Student: What is the target?

Tutor: A bacterial carrier domain-containing protein, possibly just one domain of it. The site combines helices and loops, and the binder is a nanobody. All structures and binding effects here are computed, not measured.

Student: The target sequence is: MRLAALPLTPNGKLDRKALPAPDDSAASSQPFEAPCGEVEERLARIWSELLDLPRVGRHDDFFALGGHSLLAVRLIERMRHEDLHADVASIFTAVSLAELARATTRLKEILL

The starting nanobody is: EVQLVESGGGLVQAGGSLRLSCVASGIGAHLDRMAWYRQPPGNERDWVATIFRDMTAYADSVKGRFTVSRDNAKNTLYLQMNSLEPEDTATYYCWDVYRKIWGQGTLVTVSS

Computed backbone of the complex, before any changes:
């Protein structure tokens, strides 16, 4: 059961915004956690723009959110425009914004 | 606990083909986001390809020659390698991207 944002439906569901989205059986994404640090914040902005989402959390996964190979190319280009560098492998194998950020360096430094 | 075992490596002439397999085994084994890497002699592991759902991505050096695929009923990941070149000589590893598990590797040697 999904419980993204709650609910108030135009449908006139009885005043109880009963929106359970029981996450005990849902393999749902982790709860939202805001990006931490400058690289994560920049990546989150880029991801939200490319994926047309209102926000991106640090545990979100680019490809699980709807990214695909063509968007990944645009991601690389947008990152380069902001002086962010990551190996192509990291783009396709990182499972979260935070993981990609750890593999991302500013143009003049390598973060390990 | 899940384990990955690669097979199908061997000696092949330049221009030849090989098909590598990676079998996932253990309780709860199933393929999710998977990747192939290779480690040329004396070098670091290089990313080769990733597969996730219906998305595939390839390193530029292998595009058009290698194809990653999978058979979920057999929990098996494949790498079809065509038009092999001596520079493709390496130990090939499968990588479970989400579980962070490597296989033990299978050696591919391409002679000129």
């Amino acid at each position: 059961m999904r419980l993204a944002a709650l609910p108030l439906t135009p449908n006139g569901k009885l005043d109880r915004k009963a929106l359970p989205a029981p996450d005990d059986s849902a393999a749902s994404s982790q709860p939202f956690e805001a990006p931490c640090g400058e690289v994560e914040e920049r990546l989150a902005r880029i991801w939200s723009e490319l994926l047309d989402l209102p926000r991106v959390g640090r545990h979100d996964d680019f490809f699980a959110l709807g990214g695909h190979s063509l968007l990944a190319v645009r991601l690389i280009e947008r990152m380069r425009h902001e002086d962010l560098h990551a190996d192509v492998a990291s783009i396709f194998t990182a499972v979260s914004l935070a993981e990609l950020a750890r593999a991302t360096t500013r143009l003049k430094e390598i973060l390990l | 606990e899940v384990q990955l075992v690669e097979s199908g490596g061997g000696l092949v002439q330049a221009g030849g083909s090989l098909r590598l397999s990676c079998v996932a085994s253990g309780i709860g084994a199933h393929l999710d986001r998977m990747a192939w890497y290779r480690q040329p002699p004396g070098n670091e592991r290089d990313w080769v390809a990733t597969i996730f759902r219906d998305m595939t991505a390839y390193a530029d050096s292998v595009k058009g020659r290698f194809t990653v695929s999978r058979d979920n009923a057999k929990n098996t990941l494949y790498l079809q390698m065509n038009s092999l070149e001596p520079e493709d000589t390496a130990t090939y590893y499968c990588w479970d991207v989400y579980r962070k598990i490597w296989g033990q590797g299978t050696l591919v040697t391409v002679s000129s």

What touches what?

Tutor: Numbering runs sequentially along each chain, without an antibody scheme. In CDR1, the binder's Arg33 forms a salt bridge with target Asp61, packs against Phe63 and hydrogen-bonds to Ala94's backbone. Framework Trp47 and CDR2 residues Thr50, Phe52, Met55 and Ala57 cover the target's Phe63, Val88, Ala89 and Phe92. In CDR3, Val97 meets target Thr93, and Lys100 pairs with target Glu99. Each step makes substitutions in the template, the best binder so far.

Student: Does tyrosine in place of both Arg33 and Met55 make a poorer binder?

Tutor: Yes, a far poorer one is predicted, with no reliable pose. Tyrosine cannot keep the salt bridge to target Asp61, and may crowd the Phe63 and Phe92 rings that methionine touches.

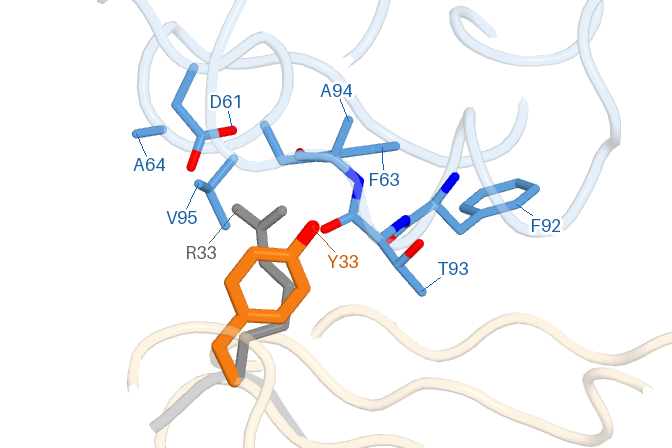
Tyrosine in place of Arg33, overlaid on the template's pose near target Asp61 and Phe63, with old side chains gray, new ones orange and target residues blue. These views use one predicted model apiece and draw its polar contacts as dashes; the discussion ignores those that don't recur across predictions.

Student: How do serine in place of Arg33 and isoleucine in place of CDR2's Arg53 affect the favourability of binding?

Tutor: It falls sharply in the prediction, leaving no trustworthy pose. Arg53 has no steady contact to lose here, so suspicion falls on serine, short and uncharged opposite target Asp61.

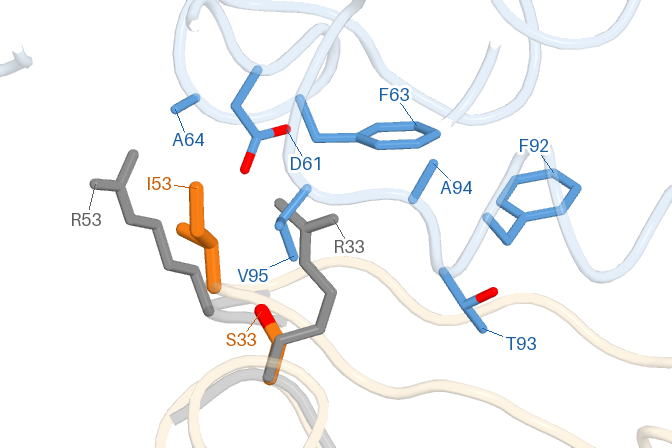
Serine in place of Arg33 and isoleucine in place of Arg53, overlaid near target Asp61 and Phe63.

Student: True or false: alanine in place of Thr50 and lysine in place of Arg53 boost affinity.

Tutor: False; predicted affinity stays about level. Alanine only grazes target Phe92, which Trp47 also releases, while lysine brushes target Asp24 and Phe63, and Met55 gains target His68. These shifts may cancel. The template stays.

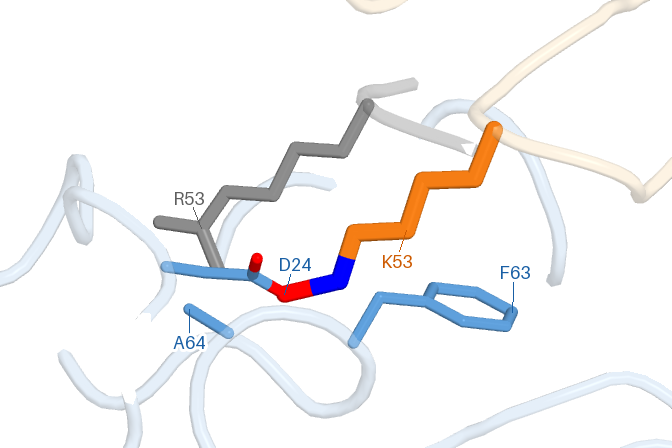
Lysine in place of Arg53, near target Asp24 and Phe63.

Student: What follows from isoleucine in place of Val97 and leucine in place of Lys100?

Tutor: Modelled binding becomes much weaker, and the pose uncertain. Leucine cannot pair with target Glu99, and isoleucine may fit less well against Thr93.

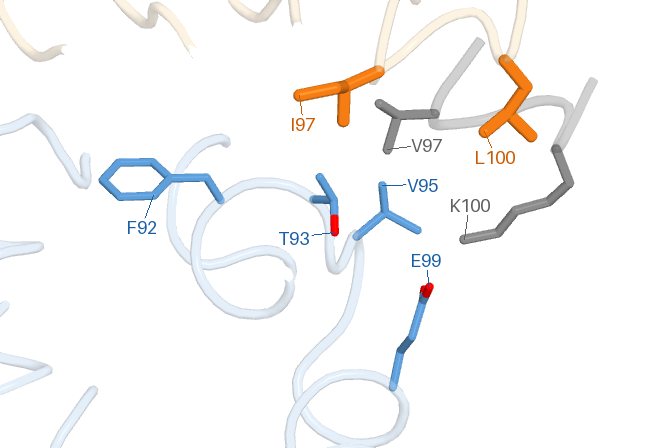
Isoleucine in place of Val97 and leucine in place of Lys100, near target Thr93 and Glu99.

Student: Do lysine in place of Arg33 and serine in place of Arg53 favour binding?

Tutor: They are predicted to disfavour it. Lysine keeps the bonds to target Asp61 and Ala94 but trades Phe63 for Thr93, and serine makes no steady contact. Despite new packing elsewhere, arginine's broad, flat tip may be missed at either position.

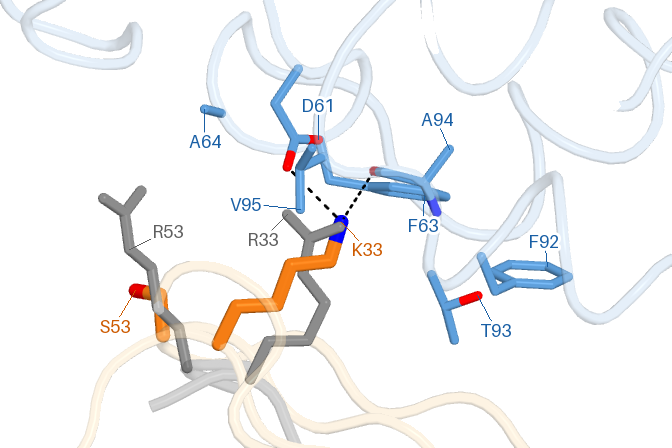
Lysine in place of Arg33 and serine in place of Arg53, near target Asp61, Phe63 and Thr93.

Student: Are isoleucine in place of Phe52 and valine in place of Ala57 likely to reinforce the interaction?

Tutor: Yes, the prediction improves, making this the template. Isoleucine reaches target Phe92 as well as Phe63, and valine keeps Phe92. Trp47 leaves that ring, but Arg53 gains a hydrogen bond to the target backbone at Phe63. Compact, branched side chains plausibly nest better against these rings.

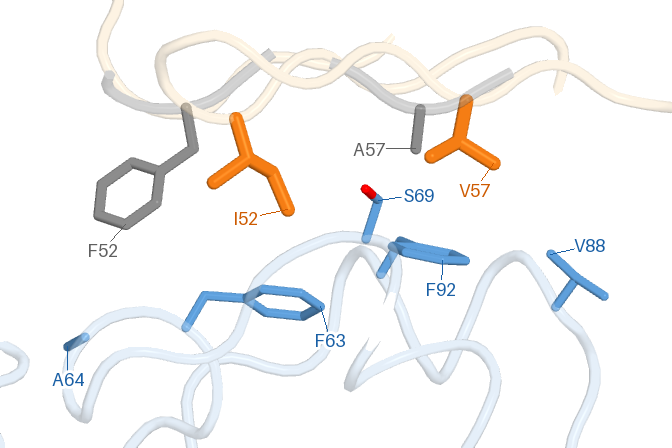
Isoleucine in place of Phe52 and valine in place of Ala57, near target Phe63 and Phe92.

Student: Is the binder poorer with leucine in place of Arg53 and tyrosine in place of Val97?

Tutor: Yes, far poorer by prediction, without a dependable pose. In this template Arg53 bonds to the backbone of target Phe63 and Gly67, which leucine's side chain cannot do. Tyrosine may also be too large beside target Thr93.

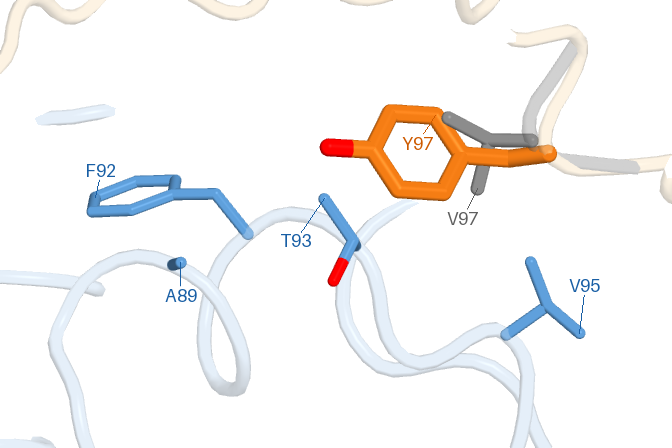
Tyrosine in place of Val97, overlaid near target Thr93 and Val95.

Student: How does favourability respond to asparagine in place of Arg33 and phenylalanine in place of Val57?

Tutor: It drops steeply in the model, and no clear pose emerges. Asparagine lacks the charge to pair with target Asp61, while phenylalanine may collide with Phe92.

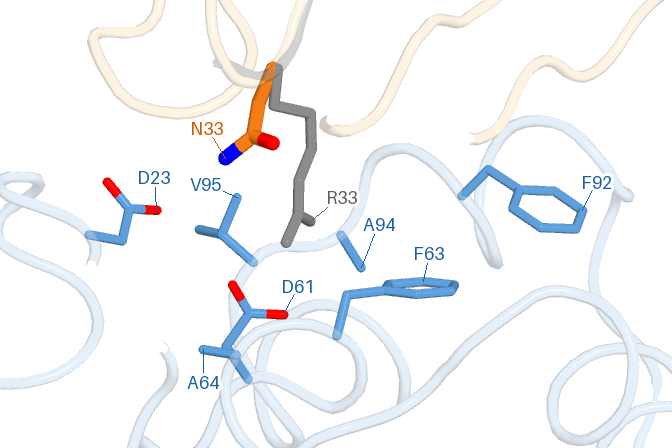
Asparagine in place of Arg33, overlaid near target Asp61 and Phe63.

Student: True or false: serine in place of CDR1's Ala35 and arginine in place of Lys100 raise affinity.

Tutor: False; computed affinity hardly moves, so the template stands. Serine, like alanine, just brushes target Thr93. Arginine keeps the salt bridge to Glu99, suggesting that either positive side chain serves.

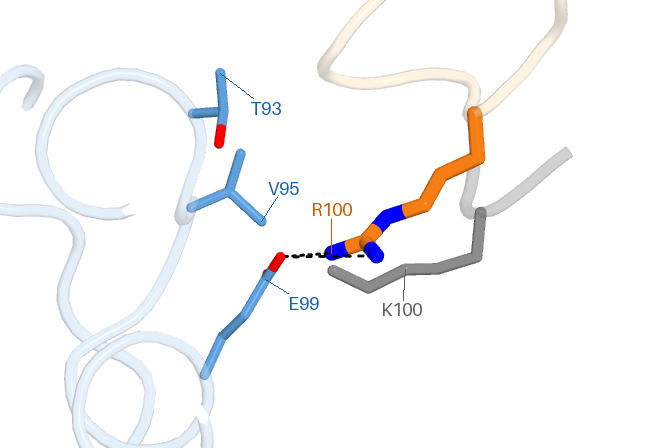
Arginine in place of Lys100, near target Glu99.

Student: What consequence do methionine in place of Thr50 and tyrosine in place of Val57 have?

Tutor: Predicted binding weakens greatly, with no settled pose. Both original residues rest against target Phe92, where there is probably little room for larger ones.

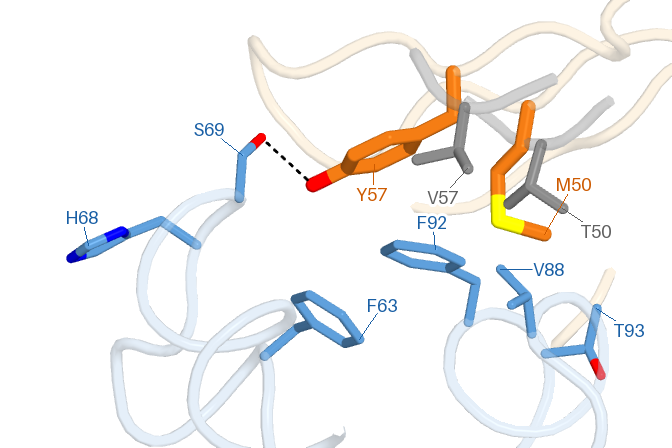
Methionine in place of Thr50 and tyrosine in place of Val57, near target Phe92.

Student: Comment on tyrosine in place of Arg53 and isoleucine in place of Met55.

Tutor: They strongly disfavour modelled binding, and the pose is unreliable. Arginine's bonds to the target backbone are forfeited, and methionine's packing on target Phe63, Ser69 and Phe92 may change. This step cannot separate the two effects.

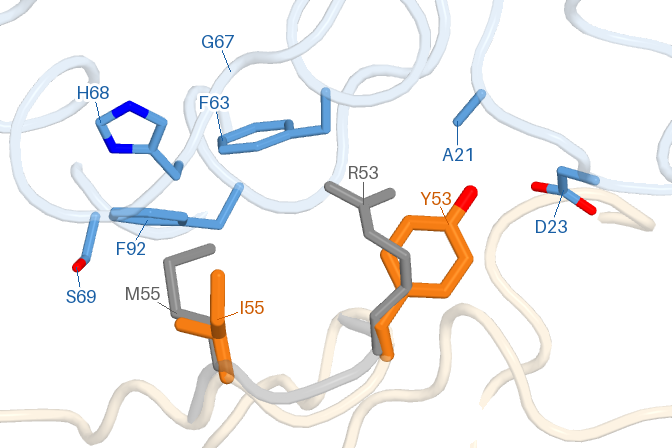
Tyrosine in place of Arg53 and isoleucine in place of Met55, overlaid near target Phe63 and Gly67.

Student: Would tyrosine in place of His30 and glutamate in place of Asp32 reinforce the interaction?

Tutor: No, they are expected to undermine it. Neither CDR1 position touches the target steadily before or after, so contacts do not explain this.

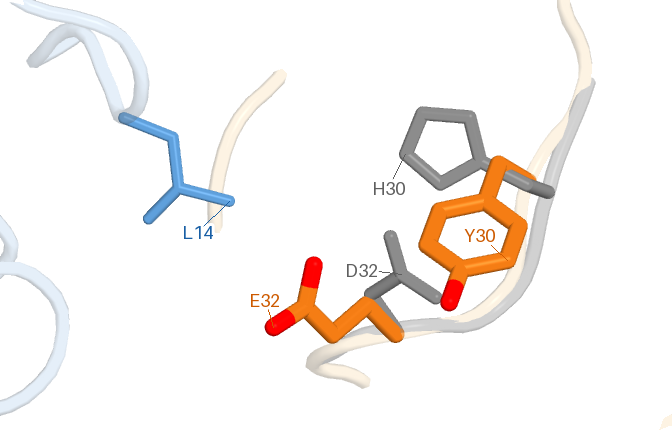
Tyrosine in place of His30 and glutamate in place of Asp32, with target Leu14 and the old binder overlaid on the new pose.

Student: Do aspartate in place of Val57 and arginine in place of CDR3's Tyr98 give a poorer binder?

Tutor: Yes, much poorer in the prediction, with no convincing pose. Burying aspartate's charge against target Phe92 is probably costly. Tyrosine's hydrogen bond to target Asp61 and packing on Val95 are also at stake.

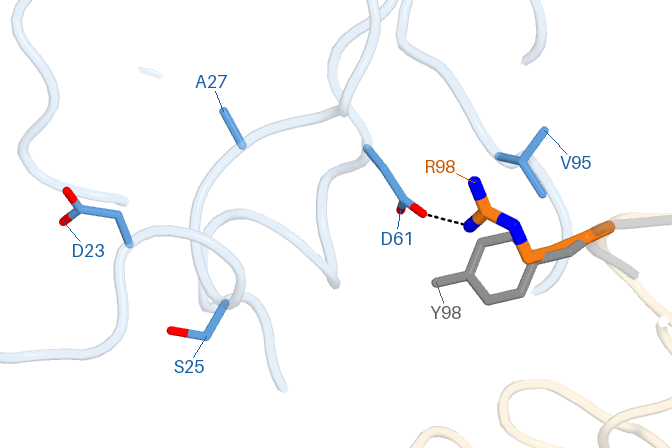
Arginine in place of Tyr98, near target Asp61 and Val95.

Student: How is favourability affected by isoleucine in place of Met55 and proline in place of Val97?

Tutor: It goes up in the model, and this becomes the template. Isoleucine keeps target Phe63 and exchanges Ser69 and Phe92 for His68. Proline adds target Val95 to Thr93 and may stiffen CDR3. The binder's Arg33 also reaches Val95, and Thr50 hydrogen-bonds to Thr93. Since the same isoleucine appears here, the earlier loss alongside it more likely comes from replacing Arg53.

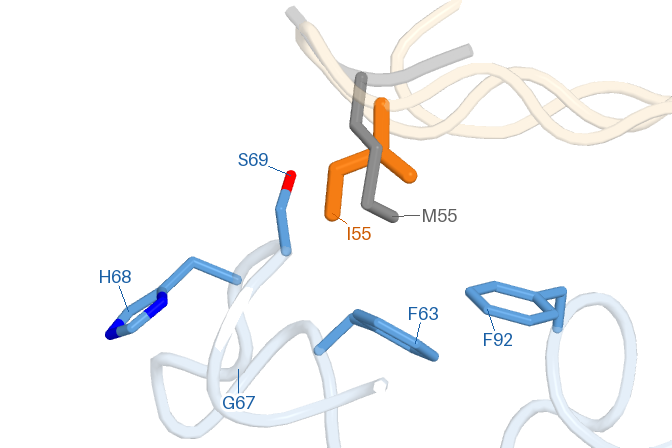
Isoleucine in place of Met55, near target Phe63 and His68.

Student: True or false: tyrosine in place of Arg33 and isoleucine in place of Tyr98 boost affinity.

Tutor: False; predicted affinity plunges and the pose is in doubt. Both original residues bond to target Asp61, and Arg33 also holds the target backbone at Phe92 and Ala94. Losing that network is a likely cause.

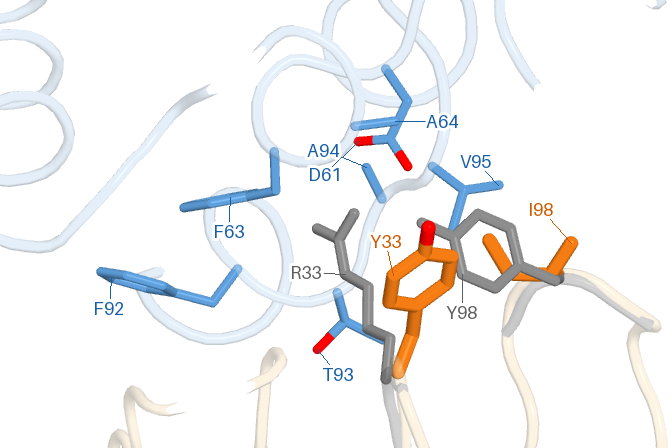
Tyrosine in place of Arg33 and isoleucine in place of Tyr98, overlaid near target Asp61 and Val95.

Student: What do asparagine in place of Thr50 and alanine in place of Arg53 do to binding?

Tutor: It becomes far weaker, as computed. Asparagine still packs on target Phe92 and bonds to its backbone instead of Thr93. Alanine loses the bonds to target Phe63 and Gly67, and Arg33 slips off Phe63, so that side of the interface seems to loosen.

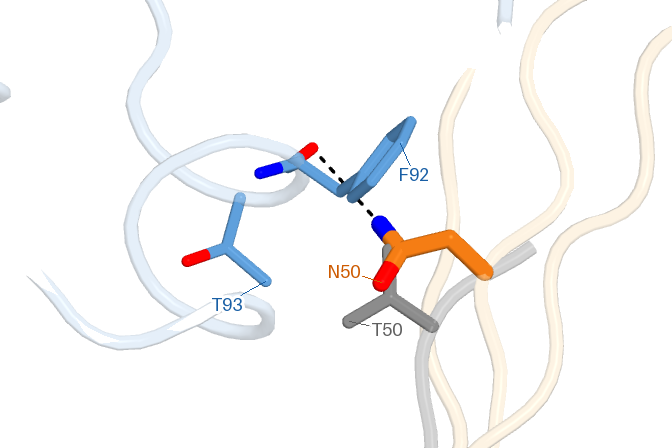
Asparagine in place of Thr50, near target Phe92 and Thr93.

Student: Do methionine in place of Arg53 and aspartate in place of Pro97 favour or disfavour binding?

Tutor: They heavily disfavour predicted binding, leaving no credible pose. Methionine is long but cannot donate arginine's hydrogen bonds, and aspartate brings charge where proline packs on target Thr93 and Val95.

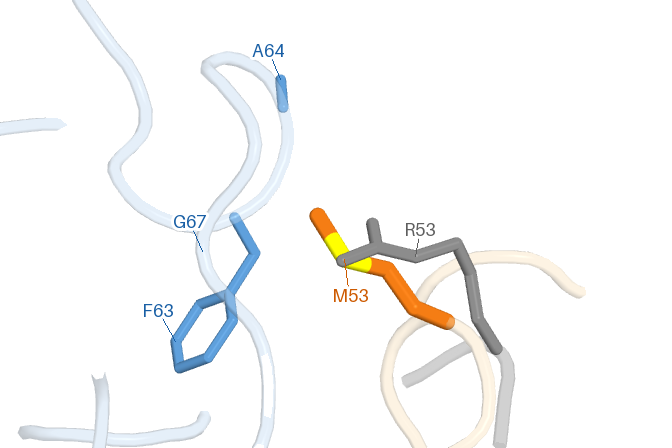
Methionine in place of Arg53, overlaid near target Phe63 and Gly67.

Student: Is the interaction likely reinforced by glycine in place of Asp32 and asparagine in place of Tyr98?

Tutor: Yes, it is predicted to be, and this becomes the template. Glycine only skims target Asp24, while asparagine gives up tyrosine's contacts with target Asp61 and merely grazes Val95. Contacts do not explain the gain, though removing a negative charge near Asp24 might ease repulsion.

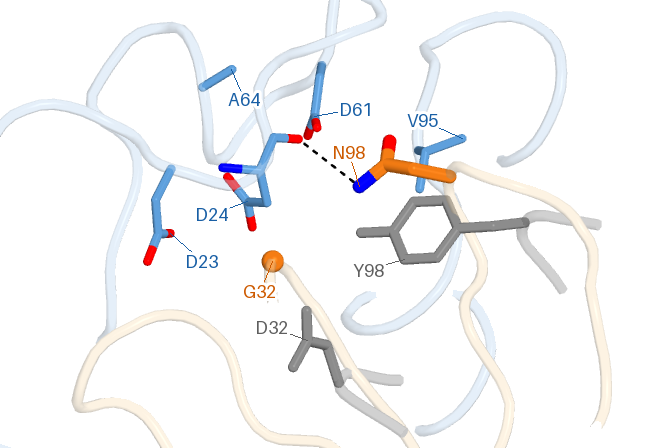
Glycine in place of Asp32 and asparagine in place of Tyr98, near target Asp24, Asp61 and Val95.

Student: Which design is best overall?

Tutor: That one, carrying Gly32, Ile52, Ile55, Val57, Pro97 and Asn98. It is predicted to bind far better than the start, with a confidently modelled interface. Its sequence is: EVQLVESGGGLVQAGGSLRLSCVASGIGAHLGRMAWYRQPPGNERDWVATIIRDITVYADSVKGRFTVSRDNAKNTLYLQMNSLEPEDTATYYCWDPNRKIWGQGTLVTVSS

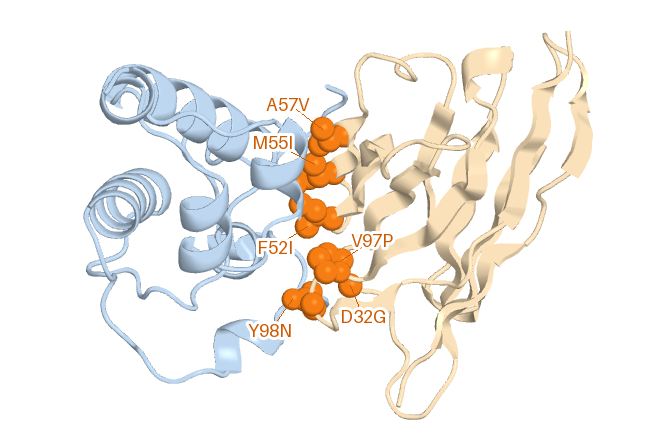
The final complex, with the target pale blue, the binder pale orange and side chains differing from the start as orange spheres.

Student: So what does this target want?

Tutor: The predictions favour compact side chains around the target's Phe63 and Phe92, supplied by the binder's Thr50, Ile52, Ile55 and Val57. Trp47 covers target Val88 and Ala89, and Pro97 fits against Thr93 and Val95. Around that core, they favour Arg33 for target Asp61 and nearby backbone, Arg53 for the backbone of Phe63 and Gly67, and lysine or arginine at binder position 100 for Glu99.

They argue against neutralising those positive anchors, adding bulk at binder positions 50, 57 or 97, or placing aspartate at 57 or 97. Because the substitutions come in pairs, each individual preference remains an inference.